# Designing an antibody Fv against a DUF596 protein

The target is a DUF596 domain-containing protein from Limnobaculum, possibly a single domain of it.

Target sequence: MDQFSYDENRRIFFEVLERLIKENRLKLHKKGELFSNSLDEQLTNFHREFPKTKDEMQDGLWFYFDECPAEPVWVLEDGSLEWA

Starting Fv: VH: DVQLQESGPSLVKPSQTLSLTCSVTGDSVTSRSWSWIRKFPGNRLEYMGYVLSRGTTKYNPSLKSRISITRDTSKNQYYLDLNSVTTEDTATYYCANTAGSYWGQGTLVTVSA VL: DIVLTQSPATLSVTPGNSVSLSCRASQSVYGRLHWYQQKSHESPRLLIKAASILNSGIPSRFSGSGSGTDFTLSINSVETEDFGMYFCQQFYNIPWTFGGGTKLEIK

The two are predicted to dock like this:
Amino acid sequence: MDQFSYDENRRIFFEVLERLIKENRLKLHKKGELFSNSLDEQLTNFHREFPKTKDEMQDGLWFYFDECPAEPVWVLEDGSLEWA
Amino acid sequence: DVQLQESGPSLVKPSQTLSLTCSVTGDSVTSRSWSWIRKFPGNRLEYMGYVLSRGTTKYNPSLKSRISITRDTSKNQYYLDLNSVTTEDTATYYCANTAGSYWGQGTLVTVSA
Amino acid sequence: DIVLTQSPATLSVTPGNSVSLSCRASQSVYGRLHWYQQKSHESPRLLIKAASILNSGIPSRFSGSGSGTDFTLSINSVETEDFGMYFCQQFYNIPWTFGGGTKLEIK
């Protein structure tokens, strides 16, 4: 995947992420602790830390490193959270 | 097509510093996270630590006072330094990317007087 | 430290049969567990990423399942090249740790 395709996938990732959070389908947390700051602040921080290149993603492992600031959790129909 | 190769001494005396080099080809040493792992006699694997693509290091706490992982971007290499070794540091040492998909061949280091 | 306990320690199997290898964590690692194969005099080979994702180039007879504390590596129709050591490794908390391994050998 070239850099242009990676940049497009990153843009789409954040677009979908923002939509799901606004629809109350998803929340962000880090190791079980939900964030209390605004959605805009959460997404701005996540975007700032998000890898600029495909190689920095470490075949997806980057999402599990301490430098990844946020993890998703699904919001179920009854409002409870589906922890992985 | 990333390739890793360990190099360094095969014999180190107790109390010395064990210094190993991992040479990386097919990728930049700053584009990924890179790790050192060792395998003791008896098939026990130990994750020693890693350096993240942005330069932050993470070390196994049991080694924290003795271990250093560094990089040299001009040579496209990263390094393991393990200070004050004892015979208990005898192991096969592997370099790998932190995702675990690329490994060097491993190098046996014996610590003996 | 998170302890990973693999069982059985040794598993003898006739080629063509299916097997399951167990890895139990001392606390939840969620889905942050890899499976590696290591044959004599070789480097570890990543089989399964993050509990259930088959690594590129690994035969589809390998699969992984589980989350939390209980993980399983399954090999459908074991082939002769599958004999060797199998290790689980958690990447949830520092230090990242390996299990003690399961030796898969010909019956």
């Amino acid at each position: 995947m070239d850099q242009f395709s990676y940049d497009e996938n990153r843009r789409i990732f954040f677009e979908v992420l923002e939509r799901l959070i606004k629809e109350n389908r998803l929340k962000l947390h880090k190791k079980g602790e939900l964030f209390s700051n605004s959605l805009d602040e959460q997404l701005t921080n996540f975007h700032r830390e998000f890898p600029k290149t495909k190689d920095e993603m470490q075949d997806g492992l980057w999402f599990y490193f301490d430098e990844c600031p946020a993890e998703p959790v699904w919001v179920l129909e009854d409002g409870s959270l589906e922890w992985a | 097509d990333v390739q890793l190769q360990e190099s360094g001494p095969s014999l180190v005396k107790p109390s010395q510093t064990l210094s190993l080099t991992c040479s990386v080809t097919g990728d930049s040493v700053t584009s990924r996270s890179w790790s050192w792992i060792r395998k003791f006699p008896g098939n026990r694997l130990e994750y020693m630590g890693y350096v993240l693509s942005r330069g932050t290091t993470k070390y196994n706490p049991s080694l924290k006072s003795r271990i250093s992982i560094t990089r040299d971007t001009s040579k496209n290499q990263y390094y393991l330094d393990l200070n004050s070794v004892t015979t208990e540091d005898t192991a096969t040492y592997y370099c790998a990317n932190t995702a675990g998909s690329y490994w060097g061949q491993g190098t046996l280091v014996t610590v003996s007087a | 430290d998170i302890v990973l306990t693999q069982s059985p320690a040794t598993l003898s199997v006739t080629p063509g049969n299916s097997v399951s290898l167990s890895c139990r964590a001392s606390q939840s690692v969620y889905g942050r567990l890899h499976w590696y194969q290591q044959k004599s005099h070789e480097s570890p080979r990543l089989l399964i990423k993050a509990a259930s994702i088959l690594n590129s180039g690994i035969p589809s007879r390998f699969s992984g399942s589980g989350s939390g504390t209980d993980f399983t590596l399954s090999i459908n129709s074991v082939e002769t090249e599958d004999f060797g050591m199998y290790f689980c490794q958690q990447f949830y908390n520092i230090p990242w740790t390996f299990g003690g391994g399961t030796k898969l050998e010909i019956k």

Numbering is sequential along each chain, rather than following an antibody scheme. The target site combines hydrophobic residues (L61, W62, Y64 and F65) with polar Q58 and many acidic side chains, including E49, D55, E56, D66, E67 and E71. All structures and binding effects here are computed estimates that only experiments could confirm. Each variant is built from and compared with the current lead, initially the starting Fv.

## 1. Light-chain F91I

With F91I in CDR-L3, predicted binding is essentially unchanged. Isoleucine rests against target L61 and Y64 just as phenylalanine does, so a smaller hydrophobic side chain seems adequate for these contacts. The mutation is not kept.

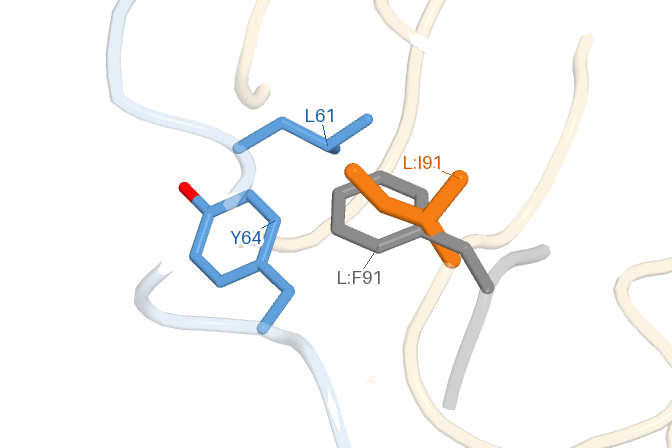
Light-chain F91I beside target L61 and Y64, with the old side chain gray, the new one orange and target residues blue. In every panel, a dashed line is a polar contact in that particular model; the discussion ignores those that don't recur across predictions.

## 2. Light-chain A50V

Computed binding goes up with A50V in CDR-L2. Alanine only grazes target Y64, whereas the larger valine sits against it, probably burying more nonpolar surface. Other contacts shift too: light-chain F91 exchanges target L61 for F65. This variant becomes the current lead.

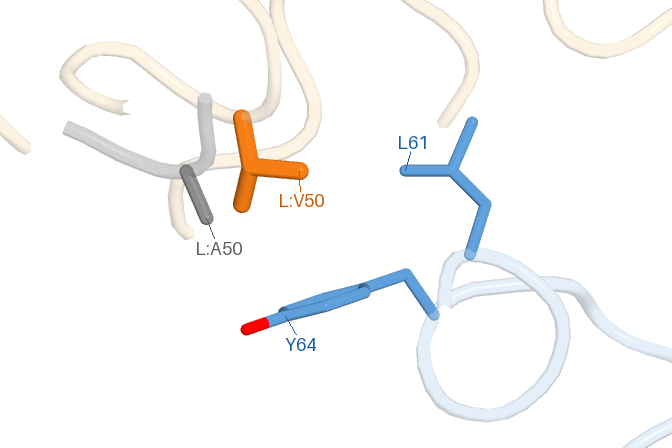
Light-chain A50V with target L61 and Y64.

## 3. Light-chain Y92K

Y92K in CDR-L3 reduces predicted binding. Tyrosine lies against target K31, while the new lysine finds no stable partner. An aromatic ring can cover a lysine's hydrocarbon stem, and replacing it with a like charge plausibly discourages that approach. Tyrosine stays.

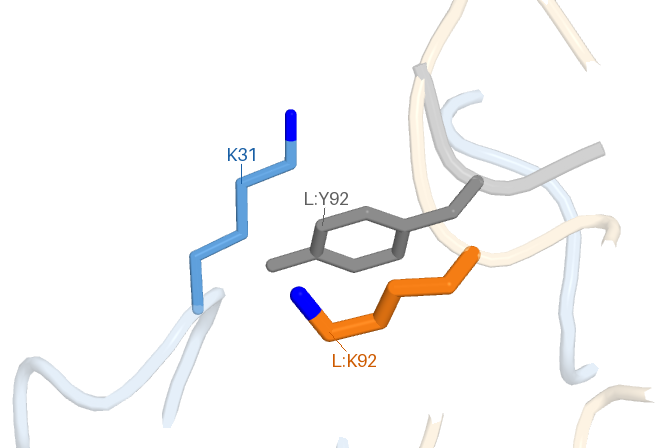
Light-chain Y92K with target K31.

## 4. Light-chain V50A and I94F

When V50A in CDR-L2 is paired with I94F in CDR-L3, computed binding goes down. Returning to alanine gives up the contact with target Y64, and neither side chain at light-chain position 94 engages the target consistently. Lost valine packing is the likelier cause, although the pair does not separate the effects. Neither mutation is kept.

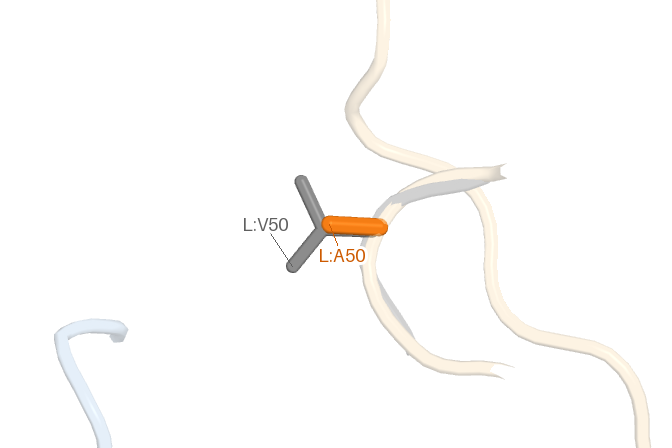
Light-chain V50A, with the old binder overlaid on the new pose and no target residue near enough to draw.

## 5. Light-chain F91I

Applied to the current lead, F91I in CDR-L3 reduces predicted binding. Phenylalanine now touches target Y64 and F65, but isoleucine reaches only Y64. In variant 1 this position had no F65 contact to lose, which may explain why the same mutation behaves differently in a new background. Phenylalanine is retained.

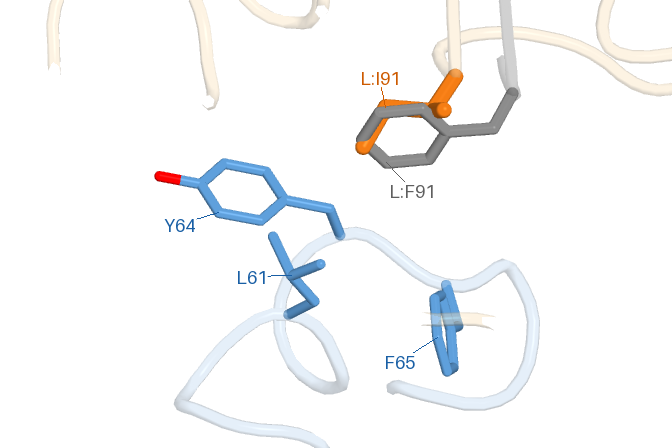
Light-chain F91I with target L61, Y64 and F65.

## 6. Heavy-chain T98Q

Predicted binding is greatly improved by T98Q in CDR-H3. Threonine only brushes target Q58 and F65. The longer glutamine settles against F65 and hydrogen bonds to Q58 and E67, while the backbone of heavy-chain A99 also bonds to Q58.

An amide both donates and accepts hydrogen bonds, which appears to suit this mixed surface well enough to outweigh bonds lost elsewhere to target E56. This variant becomes the current lead.

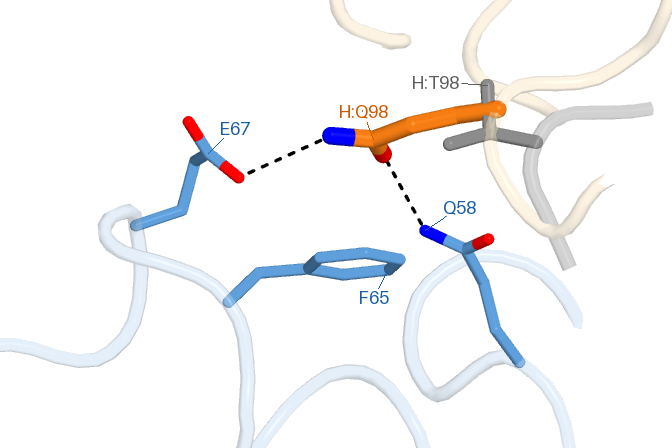
Heavy-chain T98Q with target Q58, F65 and E67.

## 7. Heavy-chain L52Y and light-chain F91Y

Together, L52Y in CDR-H2 and F91Y in CDR-L3 improve predicted binding. Heavy-chain Y52 preserves leucine's contact with target E67 and adds packing and a hydrogen bond with W62. Light-chain Y91 holds on to target F65 but leaves Y64.

The W62 contact is an attractive explanation, since tyrosine supplies both a ring and a hydroxyl, but neither mutation is tested alone. Both enter the current lead.

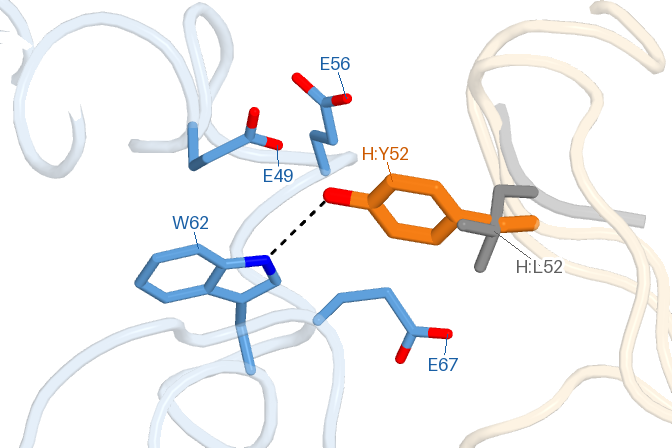
Heavy-chain L52Y with target E49, E56, W62 and E67.

## 8. Light-chain K49I

The framework mutation K49I leaves computed binding about level. Lysine forms a salt bridge with target D59 and leans on L61; isoleucine keeps only the L61 contact. The bridge may contribute little overall, as often happens when charges must shed water to pair. The current lead keeps lysine.

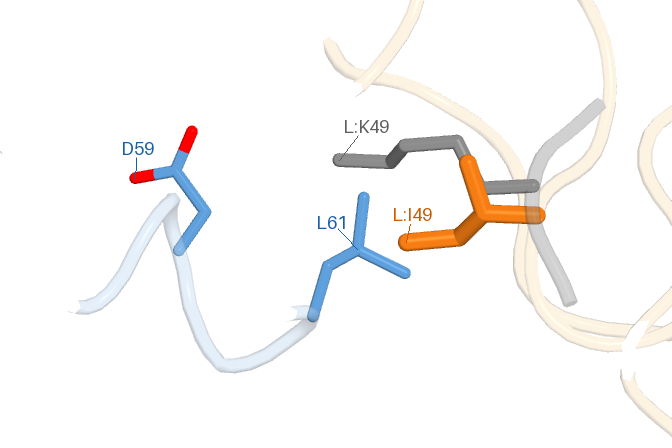
Light-chain K49I with target D59 and L61.

## 9. Heavy-chain Q98K

Computed binding goes down with Q98K in CDR-H3. Lysine still touches target F65 and forms salt bridges with D66 and E67, but glutamine's hydrogen bonds to Q58 and E67 disappear. Heavy-chain Y50 also loses its hold on target E67. Even on an acidic surface, added positive charge apparently cannot replace this hydrogen-bond network, so glutamine stays.

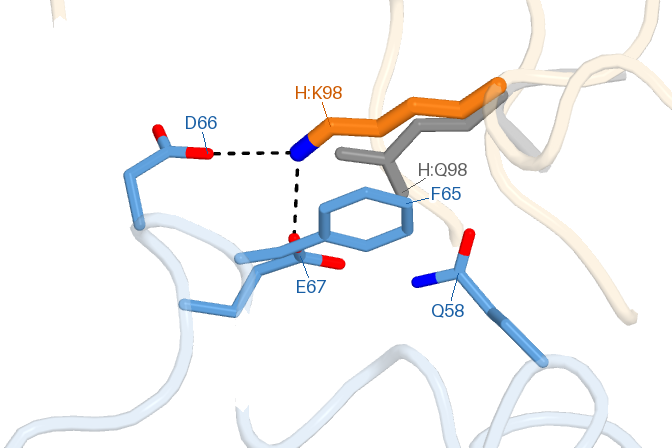
Heavy-chain Q98K with target Q58, F65, D66 and E67.

## 10. Heavy-chain Q98M and light-chain K49Y

Combining Q98M in CDR-H3 with the framework mutation K49Y sharply reduces predicted binding. Methionine maintains contact with target F65 but cannot reproduce the amide's bonds to Q58 and E67. Tyrosine loses lysine's bridge to target D59 and scarcely reaches L61.

Variant 8 suggests that bridge is dispensable, leaving the missing hydrogen bonds and poorer L61 packing as possible causes. Both mutations are discarded.

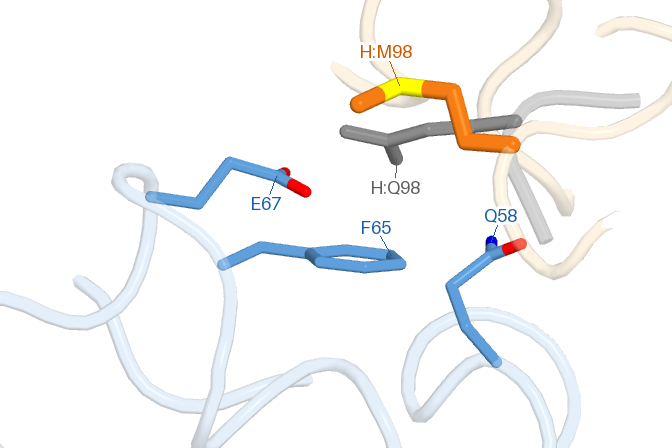
Heavy-chain Q98M with target Q58, F65 and E67.

## 11. Heavy-chain Y50S

Predicted binding is reduced by Y50S in CDR-H2. Tyrosine both lies against target E67 and hydrogen bonds to it, whereas serine makes no lasting contact, presumably because its hydroxyl cannot reach. Heavy-chain Y52 also loses target W62, suggesting that one tyrosine helps position the other. The current lead stands.

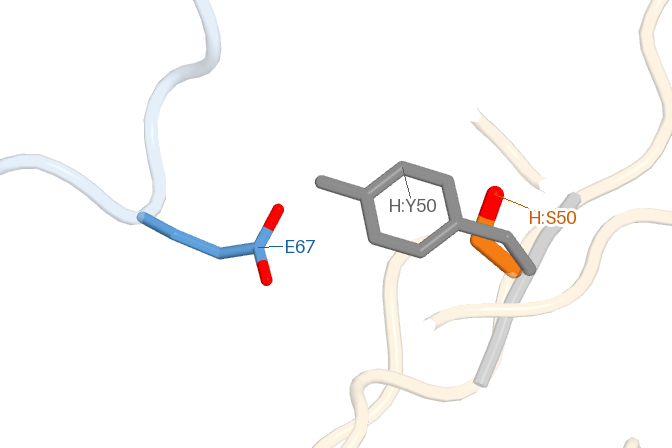
Heavy-chain Y50S with target E67.

## 12. Heavy-chain R32Y

After R32Y in CDR-H1, predicted binding is roughly unchanged. Tyrosine preserves arginine's packing against target D55 without its salt bridge. As in variant 8, a charge pair seems expendable when the packing survives. The mutation is not carried forward.

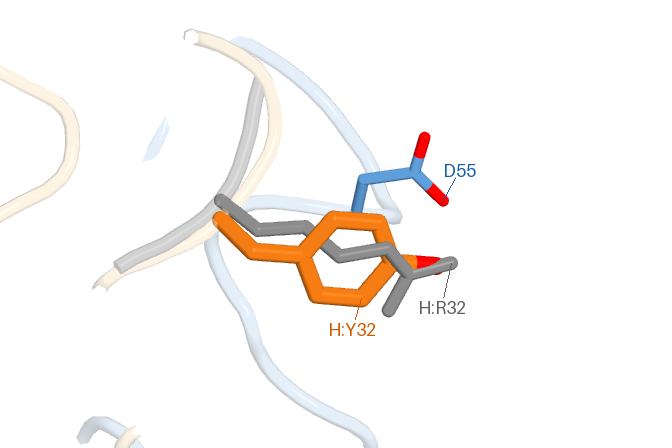
Heavy-chain R32Y with target D55.

## 13. Heavy-chain R54K and light-chain R32G

With R54K in CDR-H2 and R32G in CDR-L1, computed binding goes down steeply. Heavy-chain R54 hydrogen bonds to the target backbone at R48, E49 and F50, and both packs and pairs its charge with E49 and E56. Of these interactions, lysine retains only the R48 bond and the E49 salt bridge, probably because it lacks arginine's broad array of donors.

Glycine removes light-chain R32's packing and backbone bond with target Y64, along with its bridge to E71. Either mutation could dominate the loss, and neither is kept.

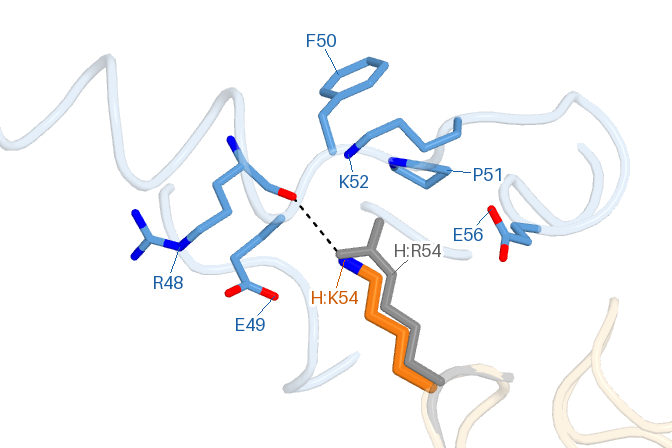
Heavy-chain R54K with target R48 through K52 and E56.

## 14. Heavy-chain S33F and R54L

S33F in CDR-H1 together with R54L in CDR-H2 greatly reduces predicted binding. Serine only skims target Q58, while phenylalanine meets W62 and E67. However, heavy-chain Y52 loses its own W62 contacts, perhaps through crowding, and leucine replaces none of arginine's interactions around target E49 and E56. The arginine again looks valuable, though its effect is not isolated. The current lead is retained.

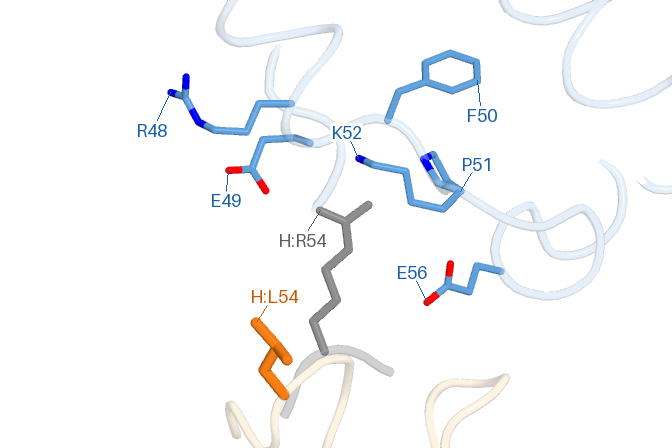
Heavy-chain R54L with target R48 through K52 and E56.

## 15. Heavy-chain S53T and Q98K

Computed binding goes down when S53T in CDR-H2 accompanies Q98K in CDR-H3. Threonine touches target E56 but lacks serine's hydrogen bond to it. Lysine keeps target F65 and forms a salt bridge with E67, yet both its position and heavy-chain A99 lose their bonds to Q58. Q98K is unfavorable alone in variant 9, so the effect of S53T remains uncertain. Neither is adopted.

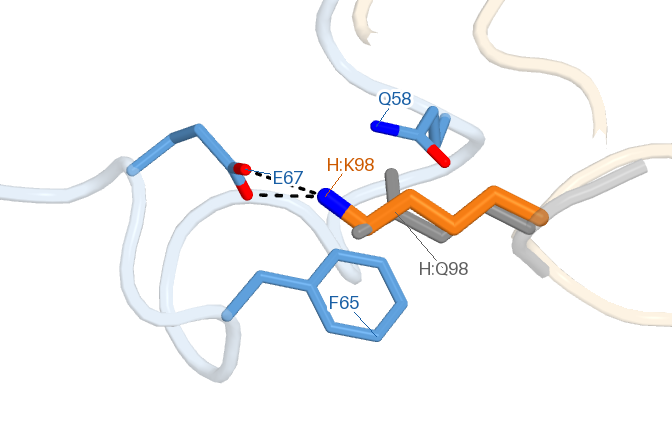
Heavy-chain Q98K with target Q58, F65 and E67.

## The final design and what the target wants

The best design is variant 7, carrying heavy-chain L52Y and T98Q with light-chain A50V and F91Y. Its predicted binding is greatly improved over the start, and its interface is modelled with confidence.

Final Fv: VH: DVQLQESGPSLVKPSQTLSLTCSVTGDSVTSRSWSWIRKFPGNRLEYMGYVYSRGTTKYNPSLKSRISITRDTSKNQYYLDLNSVTTEDTATYYCANQAGSYWGQGTLVTVSA VL: DIVLTQSPATLSVTPGNSVSLSCRASQSVYGRLHWYQQKSHESPRLLIKVASILNSGIPSRFSGSGSGTDFTLSINSVETEDFGMYFCQQYYNIPWTFGGGTKLEIK

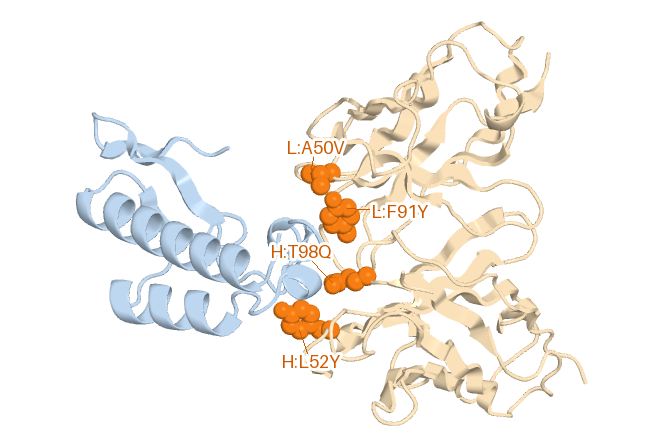
The final complex, with the target pale blue, the binder pale orange and side chains that differ from the start as orange spheres.

On the heavy chain, the predictions favor glutamine at position 98, bonding to target Q58 and E67 while resting on F65. They also favor tyrosine at position 50 against target E67. Evidence from paired mutations supports tyrosine at 52 for target W62, and arginine at 54 for target E49, E56 and the nearby backbone.

On the light chain, they favor valine at position 50 against target Y64 and an aromatic ring at 91 that reaches F65. Tyrosine at 92 suits target K31, and arginine at 32 probably helps through target Y64 and E71.

The salt bridges from heavy-chain R32 and light-chain K49 appear replaceable if packing remains. The predictions argue against lysine at heavy-chain 98 or light-chain 92, and against shortening side chains until they lose their partners. Although the site is acidic, it appears to reward well-placed hydrogen bonds and close packing more than extra positive charge.